The target is a VRR-NUC domain-containing protein from Bacillota.

Target sequence: MLEKDIEKFLNDNIKKLGGRSYKFVSPGNSGVPDRIIFLPGGRIYFVELKTKKGRPSALQKLQRRRFKELGHEVYLLYGMEDVKVFLNGIT

Starting nanobody, numbered sequentially along the chain: QVQLQESGGGLVQAGGSLRLSCTTSGRTFLLLVISWFRQAPGEEREFVGAIRLSDGSTYYADSVKGRFTISRDNAKNTFYLQMNSLKTEDTAVYYCAAGKSGDYDDTEYVNYWGQGTQVTVSS

Co-folded model of the target and the binder:
Amino acid sequence: MLEKDIEKFLNDNIKKLGGRSYKFVSPGNSGVPDRIIFLPGGRIYFVELKTKKGRPSALQKLQRRRFKELGHEVYLLYGMEDVKVFLNGIT
Amino acid sequence: QVQLQESGGGLVQAGGSLRLSCTTSGRTFLLLVISWFRQAPGEEREFVGAIRLSDGSTYYADSVKGRFTISRDNAKNTFYLQMNSLKTEDTAVYYCAAGKSGDYDDTEYVNYWGQGTQVTVSS
């Protein structure tokens, strides 16, 4: 299962919840989370997607620490099953 | 937010067994991992094992592999650490930890900690 398949599943279900999922890109700042997700009610989620055998890079770990220091959780989701748990938890 | 309470610690002879419990409550639906860590006096918290909540996969530190087993009781929101063939080196305060990230063995990414339960293994 490819990471792009996991990403498509996530994005489609965010749309069903009335939300928007955007690719998060910060030129010059490697390791930012893959997605920023907006849901009704002012909810925002940052998500990093990995296949089950993936591991975060050192830069991804650094950025996640920086986000947490500012009070923002980055949800590191391994495979389709973690994405399903996440989606159920935000519904 | 999320509360974790460990129980089941105590004094046990080397070679014996002990089962720790971790009961979770609060807003638990965004949790991805339940982990166990331990800390001996003067040392940093050491990874023991973890269970991924999405599929039940378990992971163990090499020092405990084959001796410790993690399981869950979905009906009771409770996770167990079964510790067999205990050694004096297993003496520590054991902590239950919960994370909103899929990382399981790095204390920097733990979101919630229990208060800990003492396990003492006598020779």

All structures and binding effects described here are computed, not measured.

## Candidate 1: R52D

Per the model, R52D probably impairs recognition of the target severely. In the starting design, our first reference, R52 of CDR2 rests against target Y78 and forms a salt bridge with target D82. The variant cannot be placed reliably on the target, plausibly because aspartate turns an attraction to D82 into a repulsion. R52 stays.

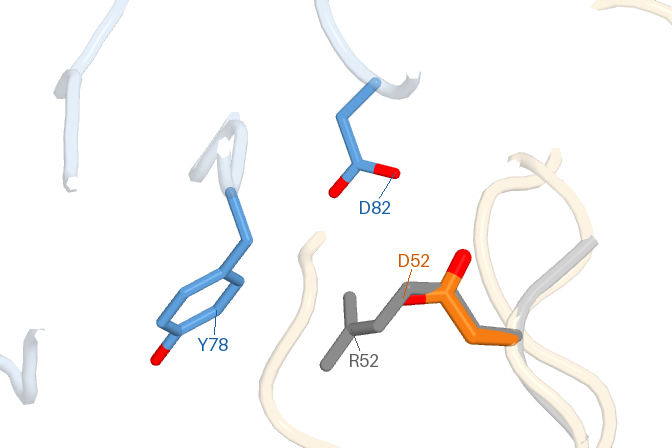
R52D laid onto the reference pose, with the old side chain in gray, the new one in orange, and target Y78 and D82 in blue. Here and below, any dashes link polar atoms that lie close in one sampled model; only those that persist from model to model count as bonds in the text.

## Candidate 2: L30F+K100F

Within the binder, the L30F+K100F change leaves predicted affinity about the same. In CDR1, L30 touches target Y75 and G89, and the larger F30 also reaches Y45, F86 and I90. In CDR3, F100 lies against target E73 and Y75, as the lysine does. The broader contact brings the pair no net benefit, and neither substitution is kept.

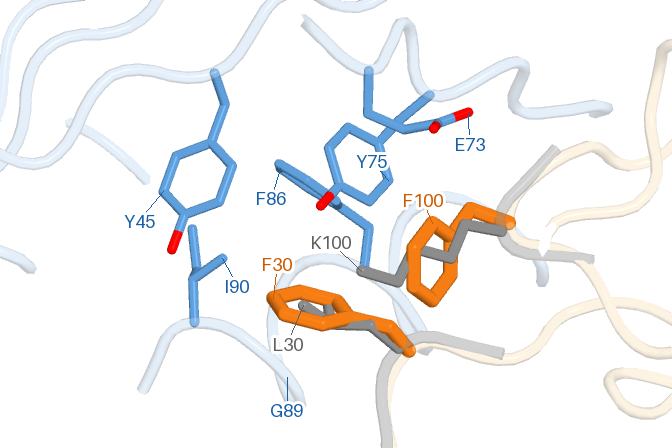
L30F+K100F with target Y45, E73, Y75, F86, G89 and I90.

## Candidate 3: S54H

When S54H is introduced into the reference, modelled binding declines. S54 in CDR2 sits against E81 and D82 on a target helix and hydrogen-bonds to D82. Histidine yields no dependable bound structure, perhaps because its ring needs more room than this site offers. Serine is retained.

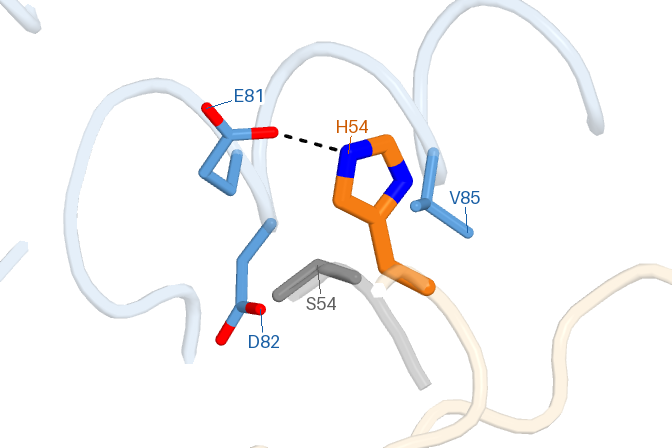
S54H beside target E81, D82 and V85.

## Candidate 4: S54N

The model suggests that S54N greatly weakens recognition of the target. Asparagine could in principle replace serine's hydrogen bond to target D82, yet its binding geometry is also uncertain. With two larger polar residues faring poorly, the likely requirement is a short side chain with a precisely placed hydroxyl. The reference is unchanged.

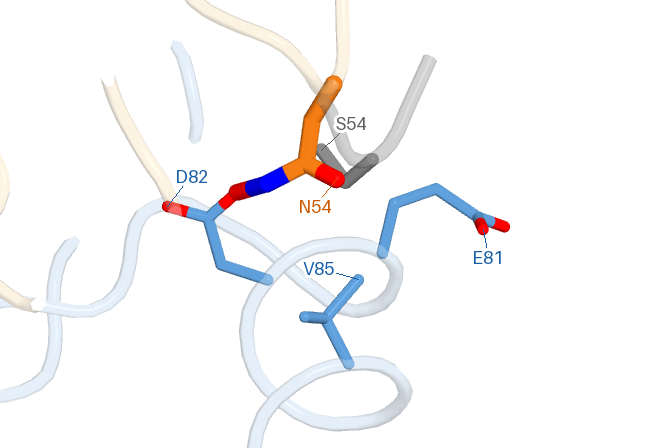
S54N beside target E81, D82 and V85.

## Candidate 5: G102R+V110W

The G102R+V110W change sharply decreases the binder's computed affinity. In the reference, G102 of CDR3 makes a backbone-to-backbone hydrogen bond with L76 on a target strand, while V110 only grazes target K68. No trustworthy complex emerges for the variant. Arginine may crowd the backbone pairing, but the bulky tryptophan could also be responsible. Both are dropped.

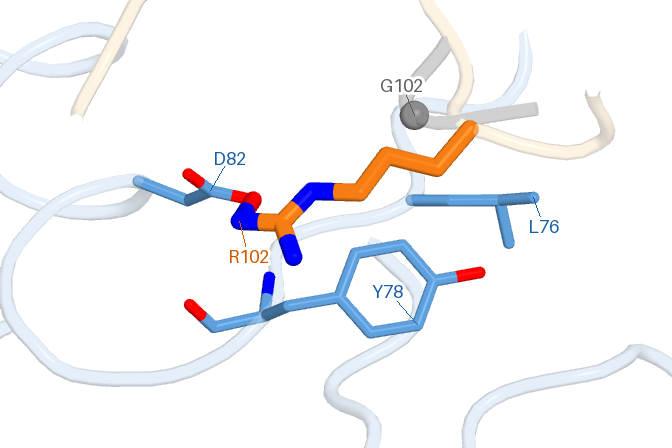
G102R with target L76, Y78 and D82.

## Candidate 6: Y109F

When Y109F enters the reference, predicted binding improves. Y109 in CDR3 leans on target R64 and hydrogen-bonds to the backbone of target K61. Phenylalanine gives up that bond and packs against K61, R64 and R65, helix residues whose long aliphatic stems may suit a nonpolar ring.

Elsewhere, binder D106 gains a salt bridge to target K61 and binder L32 meets target L77, while binder D103 loses its hydrogen bond to target Y78. This candidate becomes the reference.

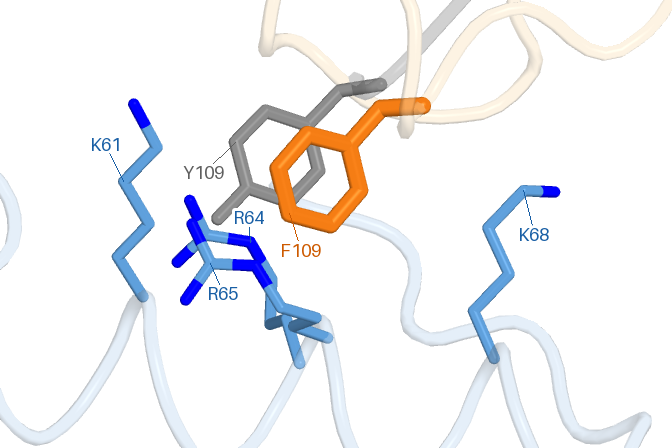
Y109F among target K61, R64, R65 and K68.

## Candidate 7: F29Y

Per the model, F29Y probably leaves recognition of the target intact. Either ring at this CDR1 position rests on target G89, and the added hydroxyl finds no new partner. The reference keeps F29.

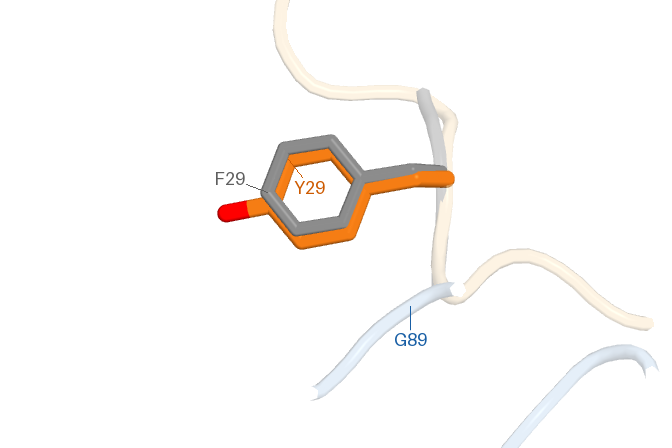
F29Y next to target G89.

## Candidate 8: N111G

Within the binder, the N111G change is not expected to alter affinity appreciably. N111 in CDR3 hydrogen-bonds to target E73, whereas glycine makes no lasting contact. That bond therefore seems to contribute little, as can happen when water is an equally good partner. With nothing gained, N111 stays.

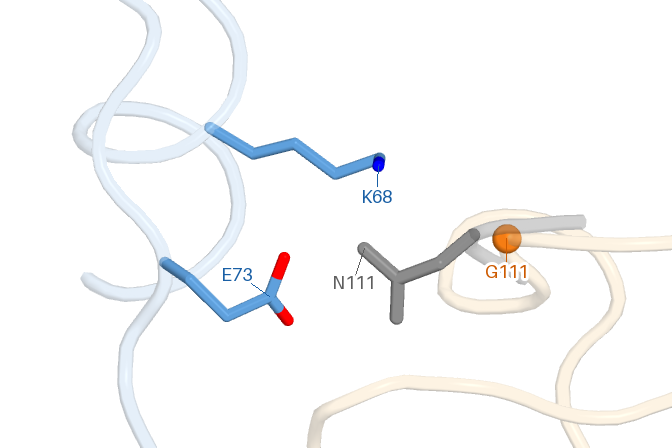
N111G near target K68 and E73.

## Candidate 9: L30V+N111I

With L30V+N111I in the reference, computed binding declines. V30 touches target Y75, F86 and G89, as L30 now does, but neighbouring F29 loses its contact with G89. I111 replaces the hydrogen bond to target E73 with nonpolar contact against that acidic residue. Either effect could account for the decline, and the pair is set aside.

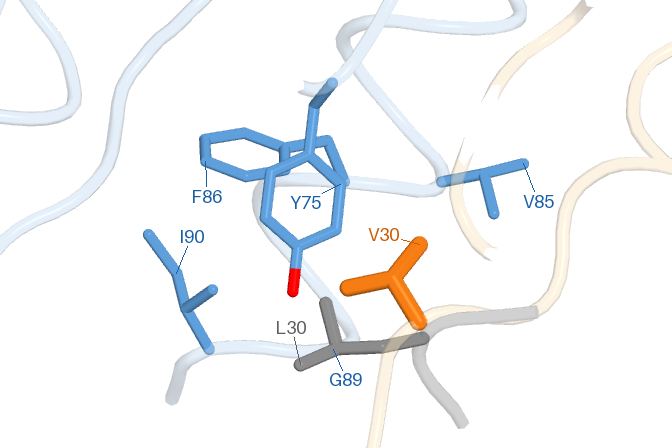
L30V with target Y75, V85, F86, G89 and I90.

## Candidate 10: F109Q+N111R

According to the model, F109Q+N111R probably impairs recognition. Q109 trades the ring's packing on target K61, R64 and R65 for a backbone hydrogen bond with target K68. R111 forms a salt bridge to target E73, binder D105 pairs with K61, and binder D106 switches from K61 to R65. The new charge pairs may not repay the lost packing, although the two substitutions are not tested separately. Neither is kept.

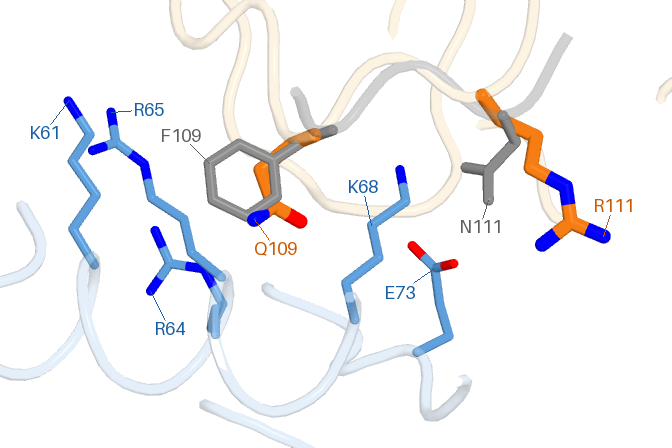
F109Q+N111R with target K61, R64, R65, K68 and E73.

## Candidate 11: S101D

The S101D change makes little difference to the binder's predicted affinity. S101 in CDR3 only brushes target R64, E73, V74 and L76. Aspartate forms a salt bridge with R64 and packs against L76, while binder D103 also meets L76 and regains its hydrogen bond to target Y78. These added contacts do not explain the flat result; the cost of stripping water from a charge may offset them. S101 remains.

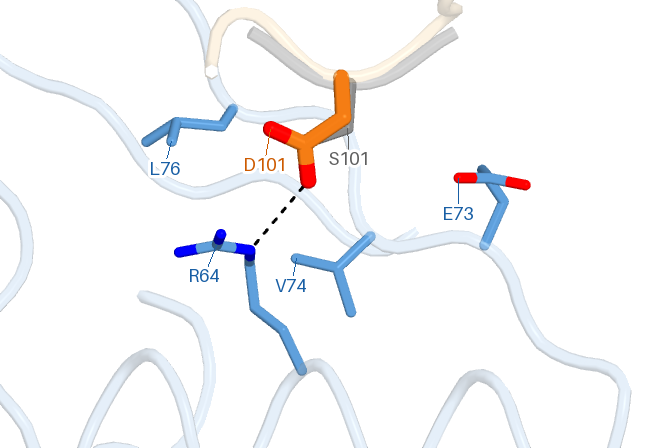
S101D with target R64, E73, V74 and L76.

## Candidate 12: F109G

When F109G is introduced, modelled binding to the target declines. Removing the ring removes its packing against target K61, R64 and R65, leaving only a glancing contact with K68. Binder L32 also loses touch with target L77. New contacts from binder D103 to target L76 and from binder E108 to K68 apparently cannot compensate, so F109 is retained.

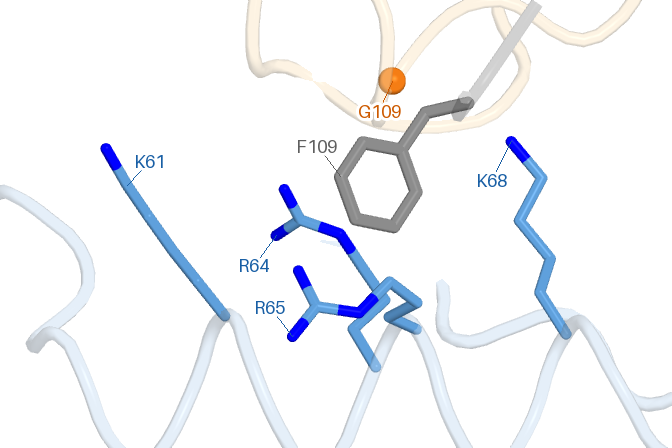
F109G among target K61, R64, R65 and K68.

## Candidate 13: L30F+R52K

Per the model, L30F+R52K probably enhances recognition of the target. Binder K52 preserves the salt bridge to target D82 but lacks arginine's contact with Y78. F30 only skims target V85 and G89, where leucine packs against Y75, F86 and G89.

Both positions lose contact, so the benefit may arise elsewhere: binder S101 gains hydrogen bonds to target R64 and the backbone of V74, and binder L32 exchanges target L77 for D82. Neither substitution can be credited alone, and both pass into the new reference.

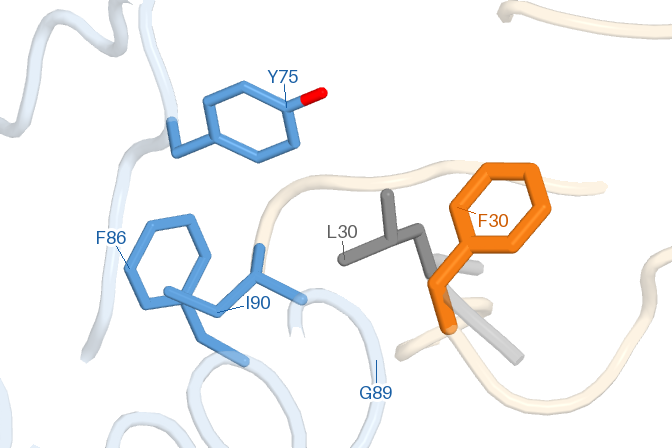
L30F with target Y75, F86, G89 and I90.

## Candidate 14: F109W

Within the binder, the F109W change greatly decreases predicted affinity. Tryptophan still meets target K61 and R64 but loses R65. Binder S101 loses its hydrogen bonds to the backbone of target V74 and L76, along with its packing on L76, although binder D103 gains a bond to target Y78. The larger ring may shift how CDR3 sits against the strand. F109 stays.

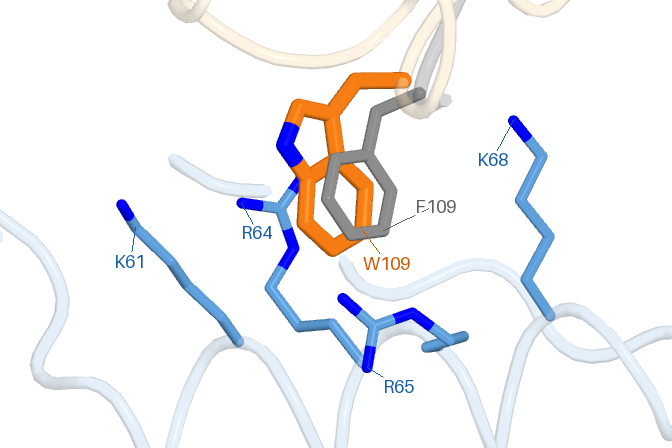
F109W among target K61, R64, R65 and K68.

## Candidate 15: L32Q

When L32Q is introduced into the reference, computed binding improves. L32 in CDR1 lies against target D82 and V85. Glutamine preserves both contacts and adds a hydrogen bond to the backbone of D82. Gaining a polar anchor without sacrificing packing is the likely advantage, and this candidate becomes the reference.

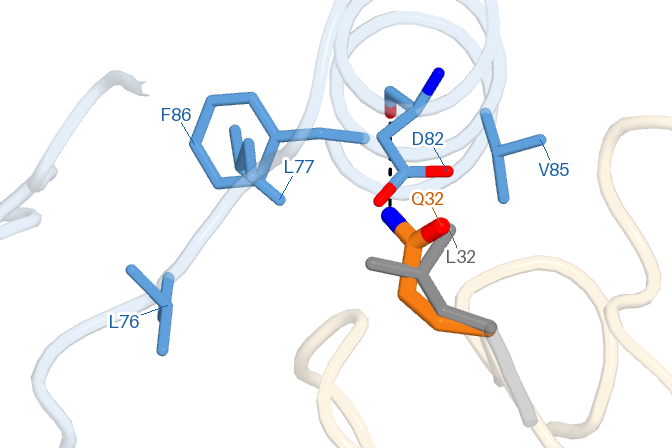
L32Q with target L76, L77, D82, V85 and F86.

## Candidate 16: F109Y

The model indicates that F109Y probably impairs recognition severely. The restored tyrosine packs only on target R64, losing K61 and R65, and the salt bridge from binder D106 to K61 disappears. This agrees with candidate 6 and suggests that the hydroxyl keeps the ring from settling along the helix. The substitution is not kept.

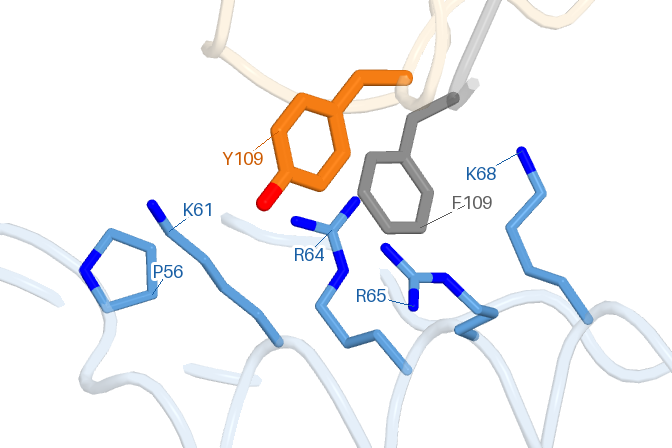
F109Y with target P56, K61, R64, R65 and K68.

## What the predictions favor

The best design is candidate 15, which carries L30F+L32Q+R52K+Y109F. It is predicted to bind far better than the start, and its interface is modelled with confidence.

Final sequence: QVQLQESGGGLVQAGGSLRLSCTTSGRTFFLQVISWFRQAPGEEREFVGAIKLSDGSTYYADSVKGRFTISRDNAKNTFYLQMNSLKTEDTAVYYCAAGKSGDYDDTEFVNYWGQGTQVTVSS

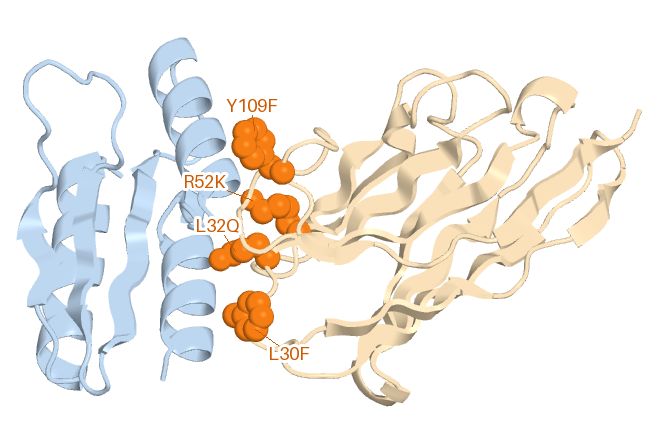
The final complex, with the target in pale blue, the binder in pale orange and the side chains that differ from the start as orange spheres.

Against the target's basic helix, the predictions favor phenylalanine at binder position 109, lying across K61, R64 and R65. Glycine, tyrosine and tryptophan all fare worse, as does glutamine paired with N111R. Acidic binder residues complement this patch: D103 pairs with R64, D106 with K61 and E108 with R65. Nearby, the binder's small S101 and G102 hydrogen-bond to the backbone of the target around L76, and adding bulk at 102 and 110 together is disfavored.

Around target D82, the predictions favor a positive charge at binder position 52, serine at 54 and glutamine at 32. Aspartate at 52 and the larger histidine or asparagine at 54 are best avoided. Binder positions 29 and 111 appear more forgiving, accepting tyrosine and glycine respectively. Extra contacts alone do not ensure better predicted binding, so the safer course is to preserve the fit at 109 and the polar contacts to D82.